# Fitting a minibinder to the helices and loops of an EthD domain

How does a protein grip a surface that mixes small polar residues, greasy side chains and exposed charges? Covering nonpolar atoms is generally favorable, but a polar group stripped of its water needs a new partner. That was the problem posed by a patch of helices and loops on an EthD domain-containing protein from Sordariomycetes.

Target sequence: MAYTVVMLVYRNPKMTPGQFKDHYENKHIPLMKKLLGASFPLSHSRRYILRSDADGHTATVLAGTQVDFEFDCVSELKFESEAGFHSMSTLLSSAENSEAVGEDCMAFMDPGKTKMVVLGEVNTTSG

The binder was an 87-residue miniprotein that faced this patch mainly with its beta strands.

Starting sequence: GKKYRMYLKAELNEKGLVTKVDMMLFGEEGNIMLIAEMKDVPVEDLQPPEIQITTKDRIVKLKLGDDARIKRKGNRITIHQSVELLN

The predicted pose of the binder on its target:
Amino acid sequence: MAYTVVMLVYRNPKMTPGQFKDHYENKHIPLMKKLLGASFPLSHSRRYILRSDADGHTATVLAGTQVDFEFDCVSELKFESEAGFHSMSTLLSSAENSEAVGEDCMAFMDPGKTKMVVLGEVNTTSG
Amino acid sequence: GKKYRMYLKAELNEKGLVTKVDMMLFGEEGNIMLIAEMKDVPVEDLQPPEIQITTKDRIVKLKLGDDARIKRKGNRITIHQSVELLN
Repeated sequence: MAYTVVMLVYRNPKMTPGQFKDHYENKHIPLMKKLLGASFPLSHSRRYILRSDADGHTATVLAGTQVDFEFDCVSELKFESEAGFHSMSTLLSSAENSEAVGEDCMAFMDPGKTKMVVLGEVNTTSG
Repeated sequence: GKKYRMYLKAELNEKGLVTKVDMMLFGEEGNIMLIAEMKDVPVEDLQPPEIQITTKDRIVKLKLGDDARIKRKGNRITIHQSVELLN
């Protein structure tokens, strides 16, 4: 049974949105691919909030307020099964890997705010 | 309780006392991530046999392993070690 995890990823407050995206795409993902090998998710999508280049880096909010959208990326990790998620988690939790993973994550994301949740049924209707 | 690998980053003030910790616990069933403000805590107080870390949202109680690796860079300390979640 497919197992899908959604993350609301908040950038490190010392980074701009551009620096955050650059690190996520060009350092974090390659590191995860290297460390995880066959245990890498079926997919890891990254959906970045569009933000102004001006100071404040405000989002274009269509409903709600800026505070509702302080996360910078909605990421989705898909696995064949819950066992696949545990295989990834086990590799990342090893003494050898957890230092590199922790250091990398702390460089670009805000761990105190970042959220993860397991999705239920996913349905798509196309036009 | 459940076993994790802890990666902890502590920020120090000018007196070398801990004012904030960022903590990630990596486990086979997923991760726990939190930030706690500290009240000018000595660095050595981050290594009792058992520690309680309280945030606005939760209380995390940990039994600390004897395998800590501690590094200091400027006003920051990182700690990597085995822990067991007690709650």

Each step made one or more substitutions in the parent sequence, meaning the best design up to that point. All structures and changes in binding were computed, and none was measured in the lab.

## The strands facing the target's helices

The first step was Phe26Tyr, on strand 2, where the binder's phenyl ring lay against target Ser93, Ser98, Val101 and Gly102. The variant was predicted to be a far poorer binder than the parent sequence. Tyrosine kept those neighbors and hydrogen-bonded to the Gly102 backbone, but binder Glu28 lost touch with target Thr90, and binder Met33 with target Thr114. Making room for the hydroxyl may have disturbed the wider fit.

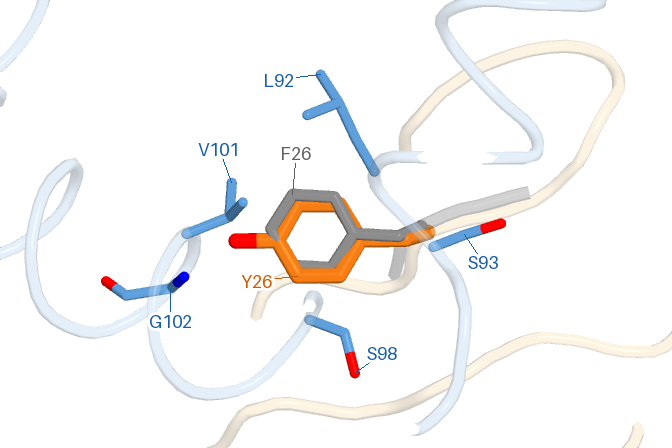
Phe26Tyr, with the old side chain in gray, the new one in orange, and target Leu92, Ser93, Ser98, Val101 and Gly102 in blue. The close-ups each come from a single predicted structure, whose polar contacts are dashed; some don't hold up in repeat predictions, and the text doesn't count them.

On strand 1, Arg5Leu replaced an arginine that rested on target Ser93, Ala95 and Ser98. If tested, this variant would be expected to come out far behind the parent sequence. It could not be placed reliably on the target. A shorter, purely nonpolar side chain was plausibly a poor match for this serine-rich stretch.

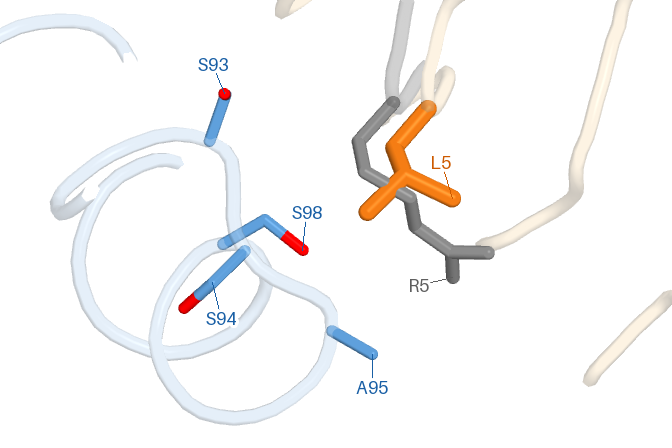
Arg5Leu beside target Ser93, Ser94, Ala95 and Ser98.

Asp22Ile/Phe26Ser changed strand 2 twice, replacing the phenyl ring and an aspartate that touched target Met106 and Pro111, near the like charge of Asp110. The variant was modelled as much the weaker binder. No trustworthy arrangement of the complex emerged. Losing the ring was a reasonable suspect, but this step could not separate the substitutions.

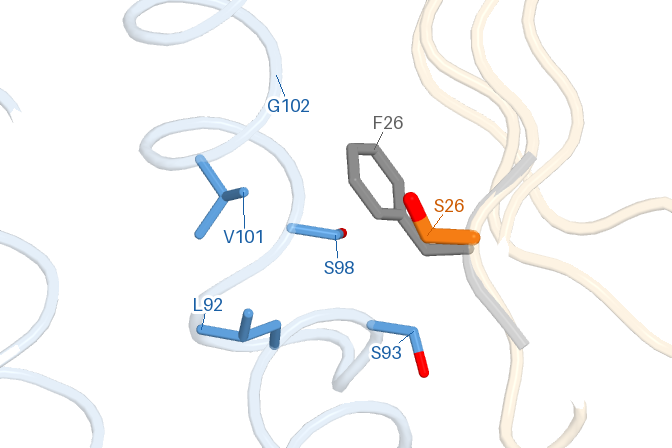
Phe26Ser with target Leu92, Ser93, Ser98, Val101 and Gly102.

Phe26Val altered only the ring that covered target Val101 and Gly102. In this variant, the computed association was far weaker than in the parent sequence. Its position on the target was uncertain. Valine is hydrophobic but short and branched, which suggested that greasiness could not stand in for the ring's reach and flat shape.

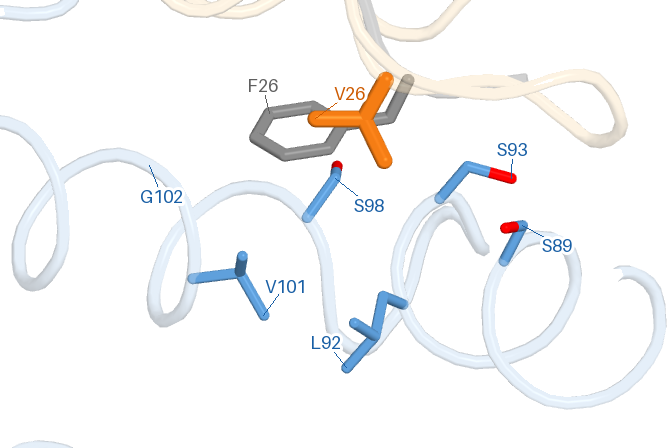
Phe26Val near target Ser93, Ser98, Val101 and Gly102.

Gly30Tyr put a large side chain on strand 3, where glycine only grazed target Phe85 and Ser89. With it in place, the target was predicted to be engaged less well. The tyrosine found no consistent partner, so it may have cost the backbone freedom of glycine while offering nothing in return.

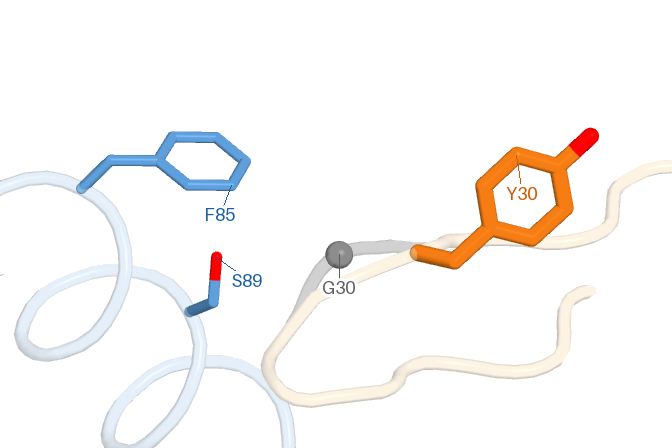
Gly30Tyr with target Phe85 and Ser89.

Back on strand 2, Met24Gly removed a side chain nestled against target Cys105, Met106 and Pro111. Predicted binding weakened sharply. The complex had no dependable geometry, perhaps because glycine left this nonpolar patch uncovered and also loosened the strand.

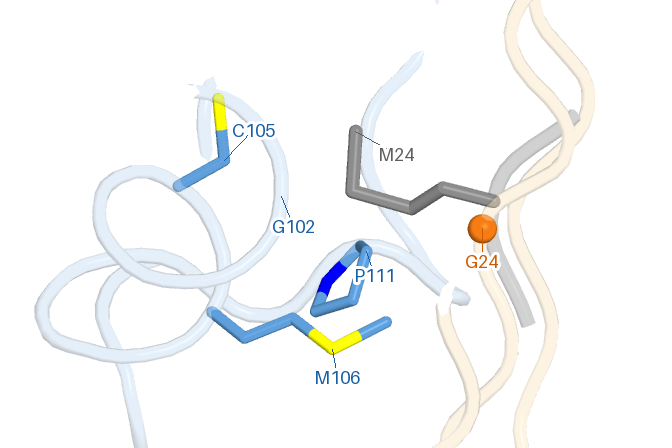
Met24Gly beside target Gly102, Cys105, Met106 and Pro111.

Tyr7Leu exchanged a strand 1 ring that spanned target Glu99, Gly102, Glu103 and Met106. The prediction was a much poorer binder than the parent sequence. Leucine reached only Gly102 and Met106, although binder Lys9 gained a salt bridge to target Glu103. Glycine leaves an open spot on a helix, and a broad ring probably covered it and its surroundings better.

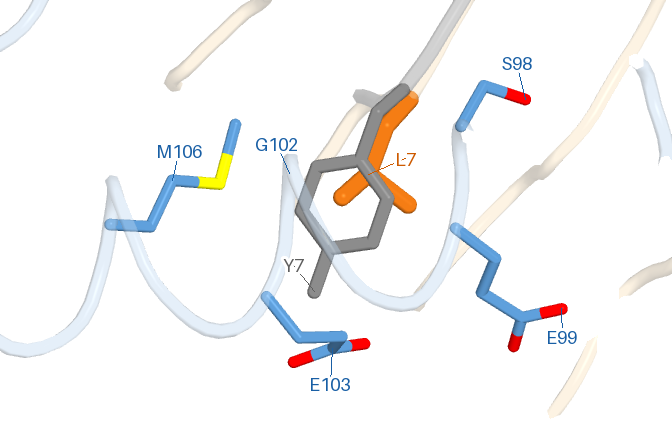
Tyr7Leu facing target Glu99, Gly102, Glu103 and Met106.

## Loops and charges around the rim

Glu28Thr/Arg69Lys combined changes in a loop and on strand 6. Binder Glu28 had made a backbone hydrogen bond to target His86 and leaned on Thr90, while binder Arg69 formed a salt bridge with target Glu99. In a test, the pair would be expected to finish ahead, and it became the parent sequence. Both new residues kept the same interactions, so the contacts did not explain the gain, and neither substitution could claim it alone.

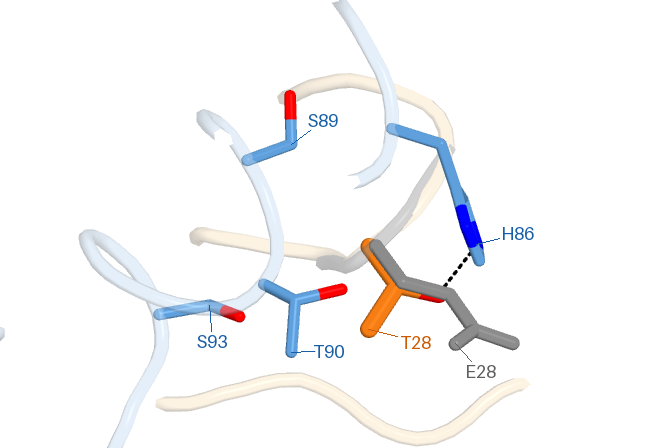
Glu28Thr with target His86, Ser89, Thr90 and Ser93.

Met33Gly was built from this new parent sequence, whose strand 3 methionine touched target Met109, Pro111 and Thr114. It was computed to be neither appreciably stronger nor weaker, and was not kept. Glycine merely brushed target Pro111 and Gly112, suggesting that the methionine's contacts had brought little net benefit.

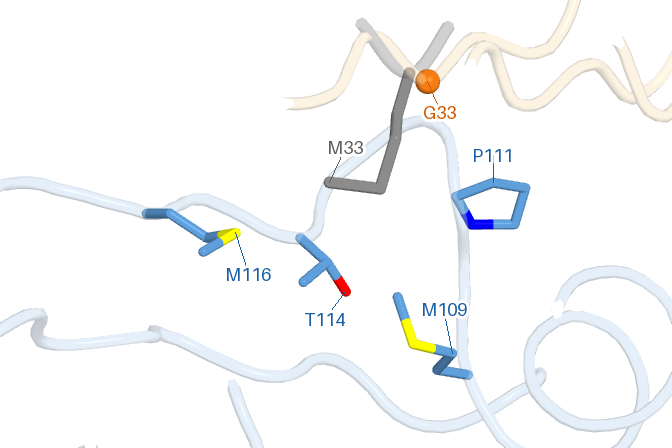
Met33Gly near target Met109, Pro111, Thr114 and Met116.

Arg76Glu reversed a charge on strand 7, where arginine sat close to the similarly positive target Lys14. With it in place, the modelled binder engaged the target better, and the substitution was carried forward. Glutamate formed a salt bridge with Lys14, most likely turning a repulsion into an attraction.

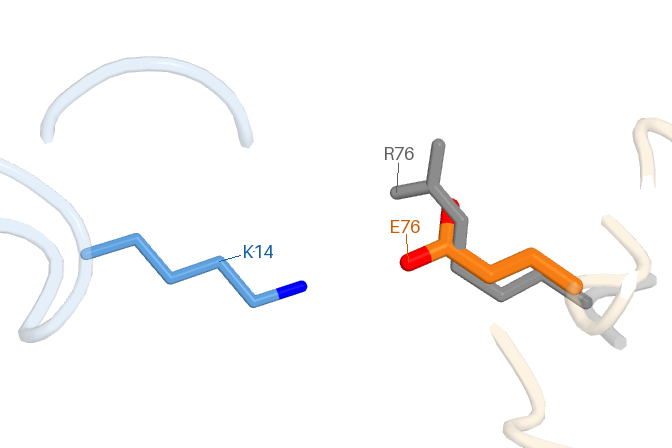
Arg76Glu beside target Lys14.

## Strand 2 and the nonpolar patch

Phe26Ala cut the ring, now touching target Ser93, Val101 and Gly102, down to a methyl group. Predicted binding fell steeply. Alanine retained only Ser93. Binder His80 picked up target Ser98, but binder Met24 came away from target Cys105, Met106 and Met109. The ring therefore seemed to help seat its neighbor on the strand as well as filling its own space.

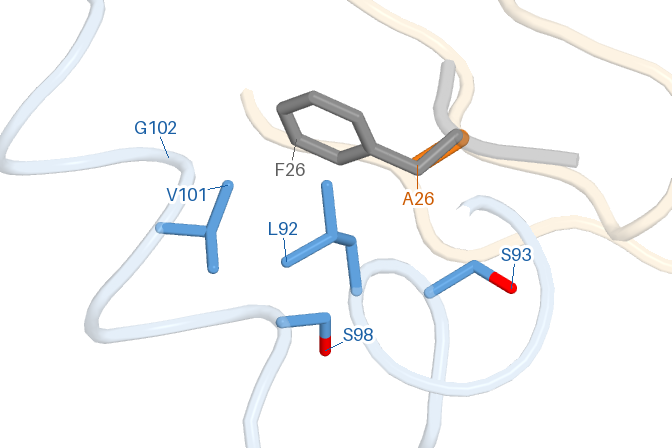
Phe26Ala with target Leu92, Ser93, Ser98, Val101 and Gly102.

Met24Leu/Gly27Asn replaced the methionine lying across target Cys105, Met106, Met109 and Pro111, along with a strand 2 glycine that skimmed target Ser89 and Ser93. The result was predicted to bind far more poorly than the parent sequence. Leucine held only Met106, and asparagine made the same faint contacts as glycine. Binder Ile35 lost target Pro111, while binder His80 gained target Ser98. Branched leucine may have lacked methionine's reach, though the asparagine could also have contributed.

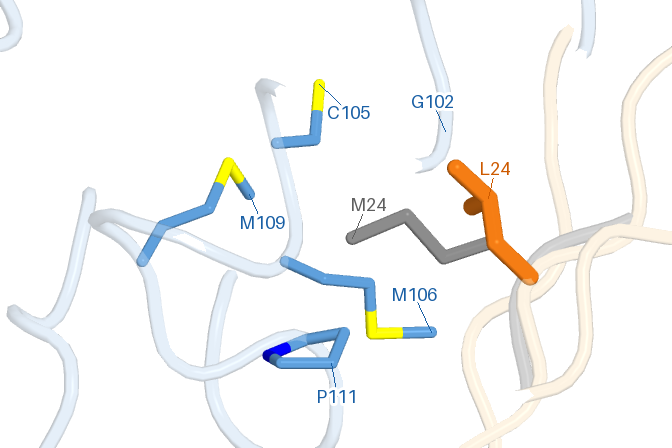
Met24Leu facing target Cys105, Met106, Met109 and Pro111.

Met24Ala/Lys73Arg shortened that same methionine and swapped a strand 6 lysine that had no regular target partner. If tested, it would be expected to trail the parent sequence. Alanine scarcely reached target Met106, while the arginine made a salt bridge with target Glu103. That bridge might have offset some lost packing, since the setback was smaller than with the other Met24 variants, but neither substitution was tried alone.

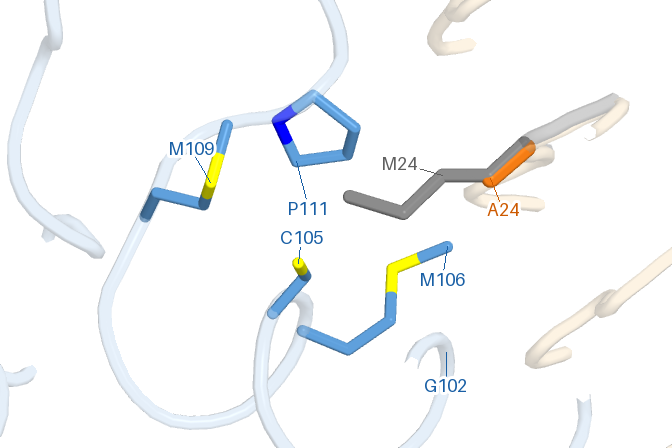
Met24Ala with target Cys105, Met106, Met109 and Pro111.

## Along the acidic helix and its neighboring loops

Lys69Arg/Lys73Phe restored arginine where the binder's lysine touched and paired with target Glu99, and put a ring at the unengaged binder position 73. The variant was modelled as about level with the parent sequence, which stayed unchanged. Arginine kept the salt bridge, and phenylalanine made no lasting contact. Either positive residue appeared to serve at position 69.

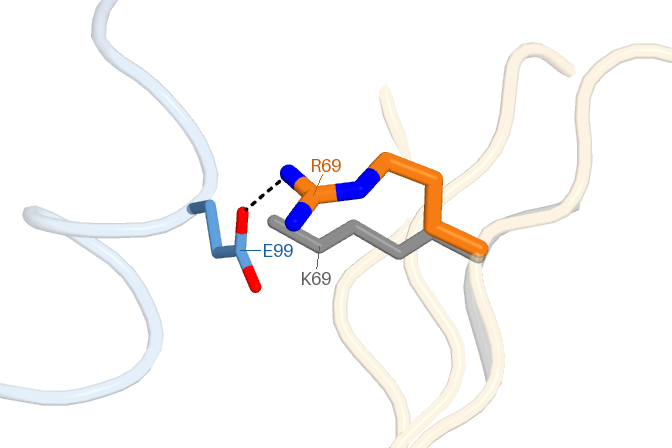
Lys69Arg beside target Glu99.

Arg5Pro replaced the strand 1 arginine, which lay along target Ser93, Ala95 and Ser98 and by now also hydrogen-bonded to Ser98. The computed hold on the target was far weaker. Proline touched only Ser98, and contacts shifted widely: binder Lys9 gained target Met106, for example, while binder Asp22, Met24 and Phe26 lost target Pro111, Met109 and Gly102, respectively. Like leucine, proline lacks arginine's length and polar tip, and it may also have distorted the strand.

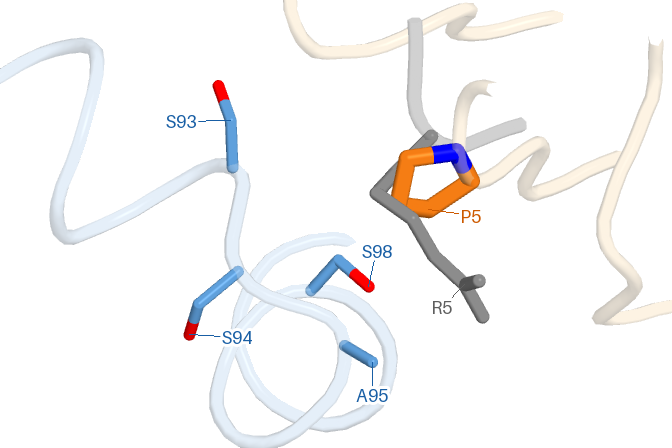
Arg5Pro near target Ser93, Ser94, Ala95 and Ser98.

Phe26Tyr/Lys71Ile added a hydroxyl to the ring over target Gly102 and replaced a strand 6 lysine that formed a salt bridge with target Glu99. With both in place, predicted engagement was much worse. Tyrosine again bonded to the Gly102 backbone, isoleucine hardly met Glu99, and binder Asp22, Met24 and Met33 all lost contacts with the target loop around Pro111. The loosening echoed the first step, though the missing salt bridge may have added to the cost.

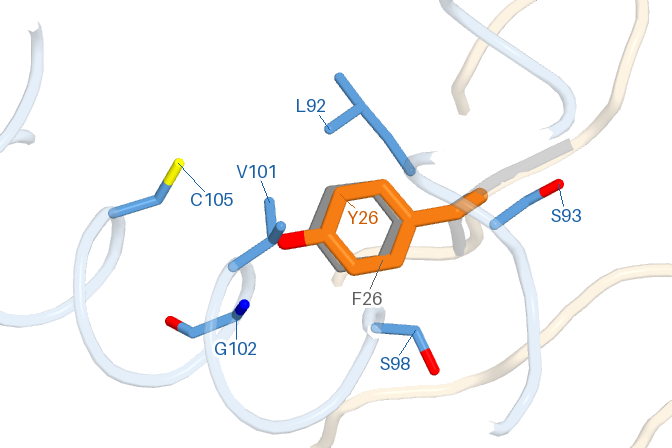
Phe26Tyr with target Ser93, Ser98, Val101, Gly102 and Cys105.

Tyr7Arg put a positive charge where the ring lay over target Glu99, Gly102, Glu103 and Met106. Modelled binding weakened greatly. No reliable placement was found, so the new contacts were unknown. Together with Tyr7Leu, this suggested that the position depended on tyrosine's shape, even with acidic residues close by.

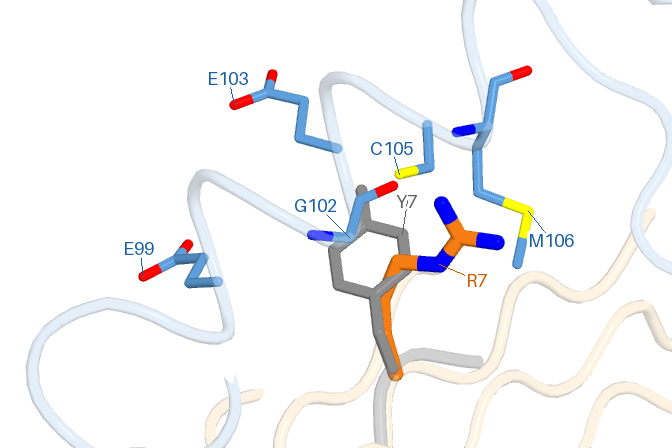
Tyr7Arg laid onto the earlier design's pose, with target Glu99, Gly102, Glu103 and Met106.

Ile35Ser placed a small polar residue on strand 3, where isoleucine rested on target Pro111 and Gly112. The variant was predicted to be a better binder than the parent sequence, and it was kept. Serine hydrogen-bonded to the Gly112 backbone. Binder Lys9 also settled against target Met106, although binder Asp22 drew near the like charge of target Asp110. The loop's backbone probably suited a hydroxyl better than a hydrocarbon.

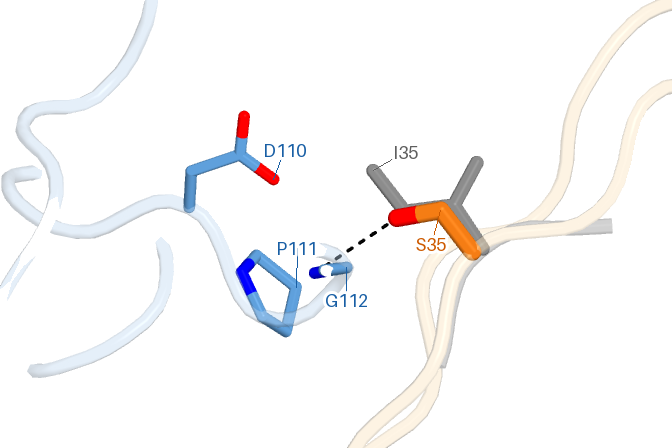
Ile35Ser beside target Asp110, Pro111 and Gly112.

## The interface as a whole

The best design overall carried Glu28Thr/Ile35Ser/Arg69Lys/Arg76Glu. It was predicted to bind far better than the starting sequence, and its interface was modelled with confidence.

Final sequence: GKKYRMYLKAELNEKGLVTKVDMMLFGTEGNIMLSAEMKDVPVEDLQPPEIQITTKDRIVKLKLGDDAKIKRKGNEITIHQSVELLN

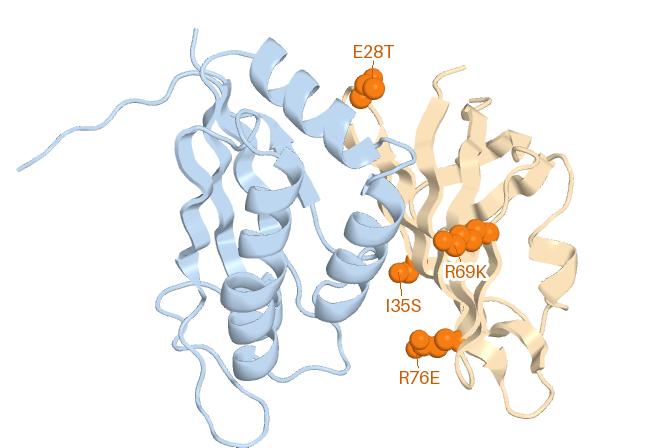
The final complex, with the target in pale blue, the binder in pale orange, and side chains that differ from the start as orange spheres.

The predictions favored an interface carried by binder positions 5, 7, 24 and 26. They preferred a long, polar arginine at 5 along the target's Ser93 to Ser98 stretch, and a tyrosine at 7 across the helix around target Gly102. Position 24 did best with a flexible methionine reaching from target Cys105 to Pro111, and position 26 with a plain phenyl ring against target Val101 and Gly102.

Around that center, they favored matched polar partners: an acid at binder position 76 for target Lys14, and a small hydrogen bond donor at binder position 35 for the backbone of target Gly112. The best design also kept positive residues at 69 and 71 opposite target Glu99, and threonine at 28, though their separate contributions were not isolated. Binder position 33 tolerated losing its side chain.

The changes to avoid, by these predictions, were shrinking Phe26 or adding a hydroxyl to it, trading Tyr7 for leucine or arginine, shortening Met24, putting leucine or proline at position 5, and placing a bulky ring at Gly30. A new hydrogen bond or salt bridge was favored only where the central packing stayed intact.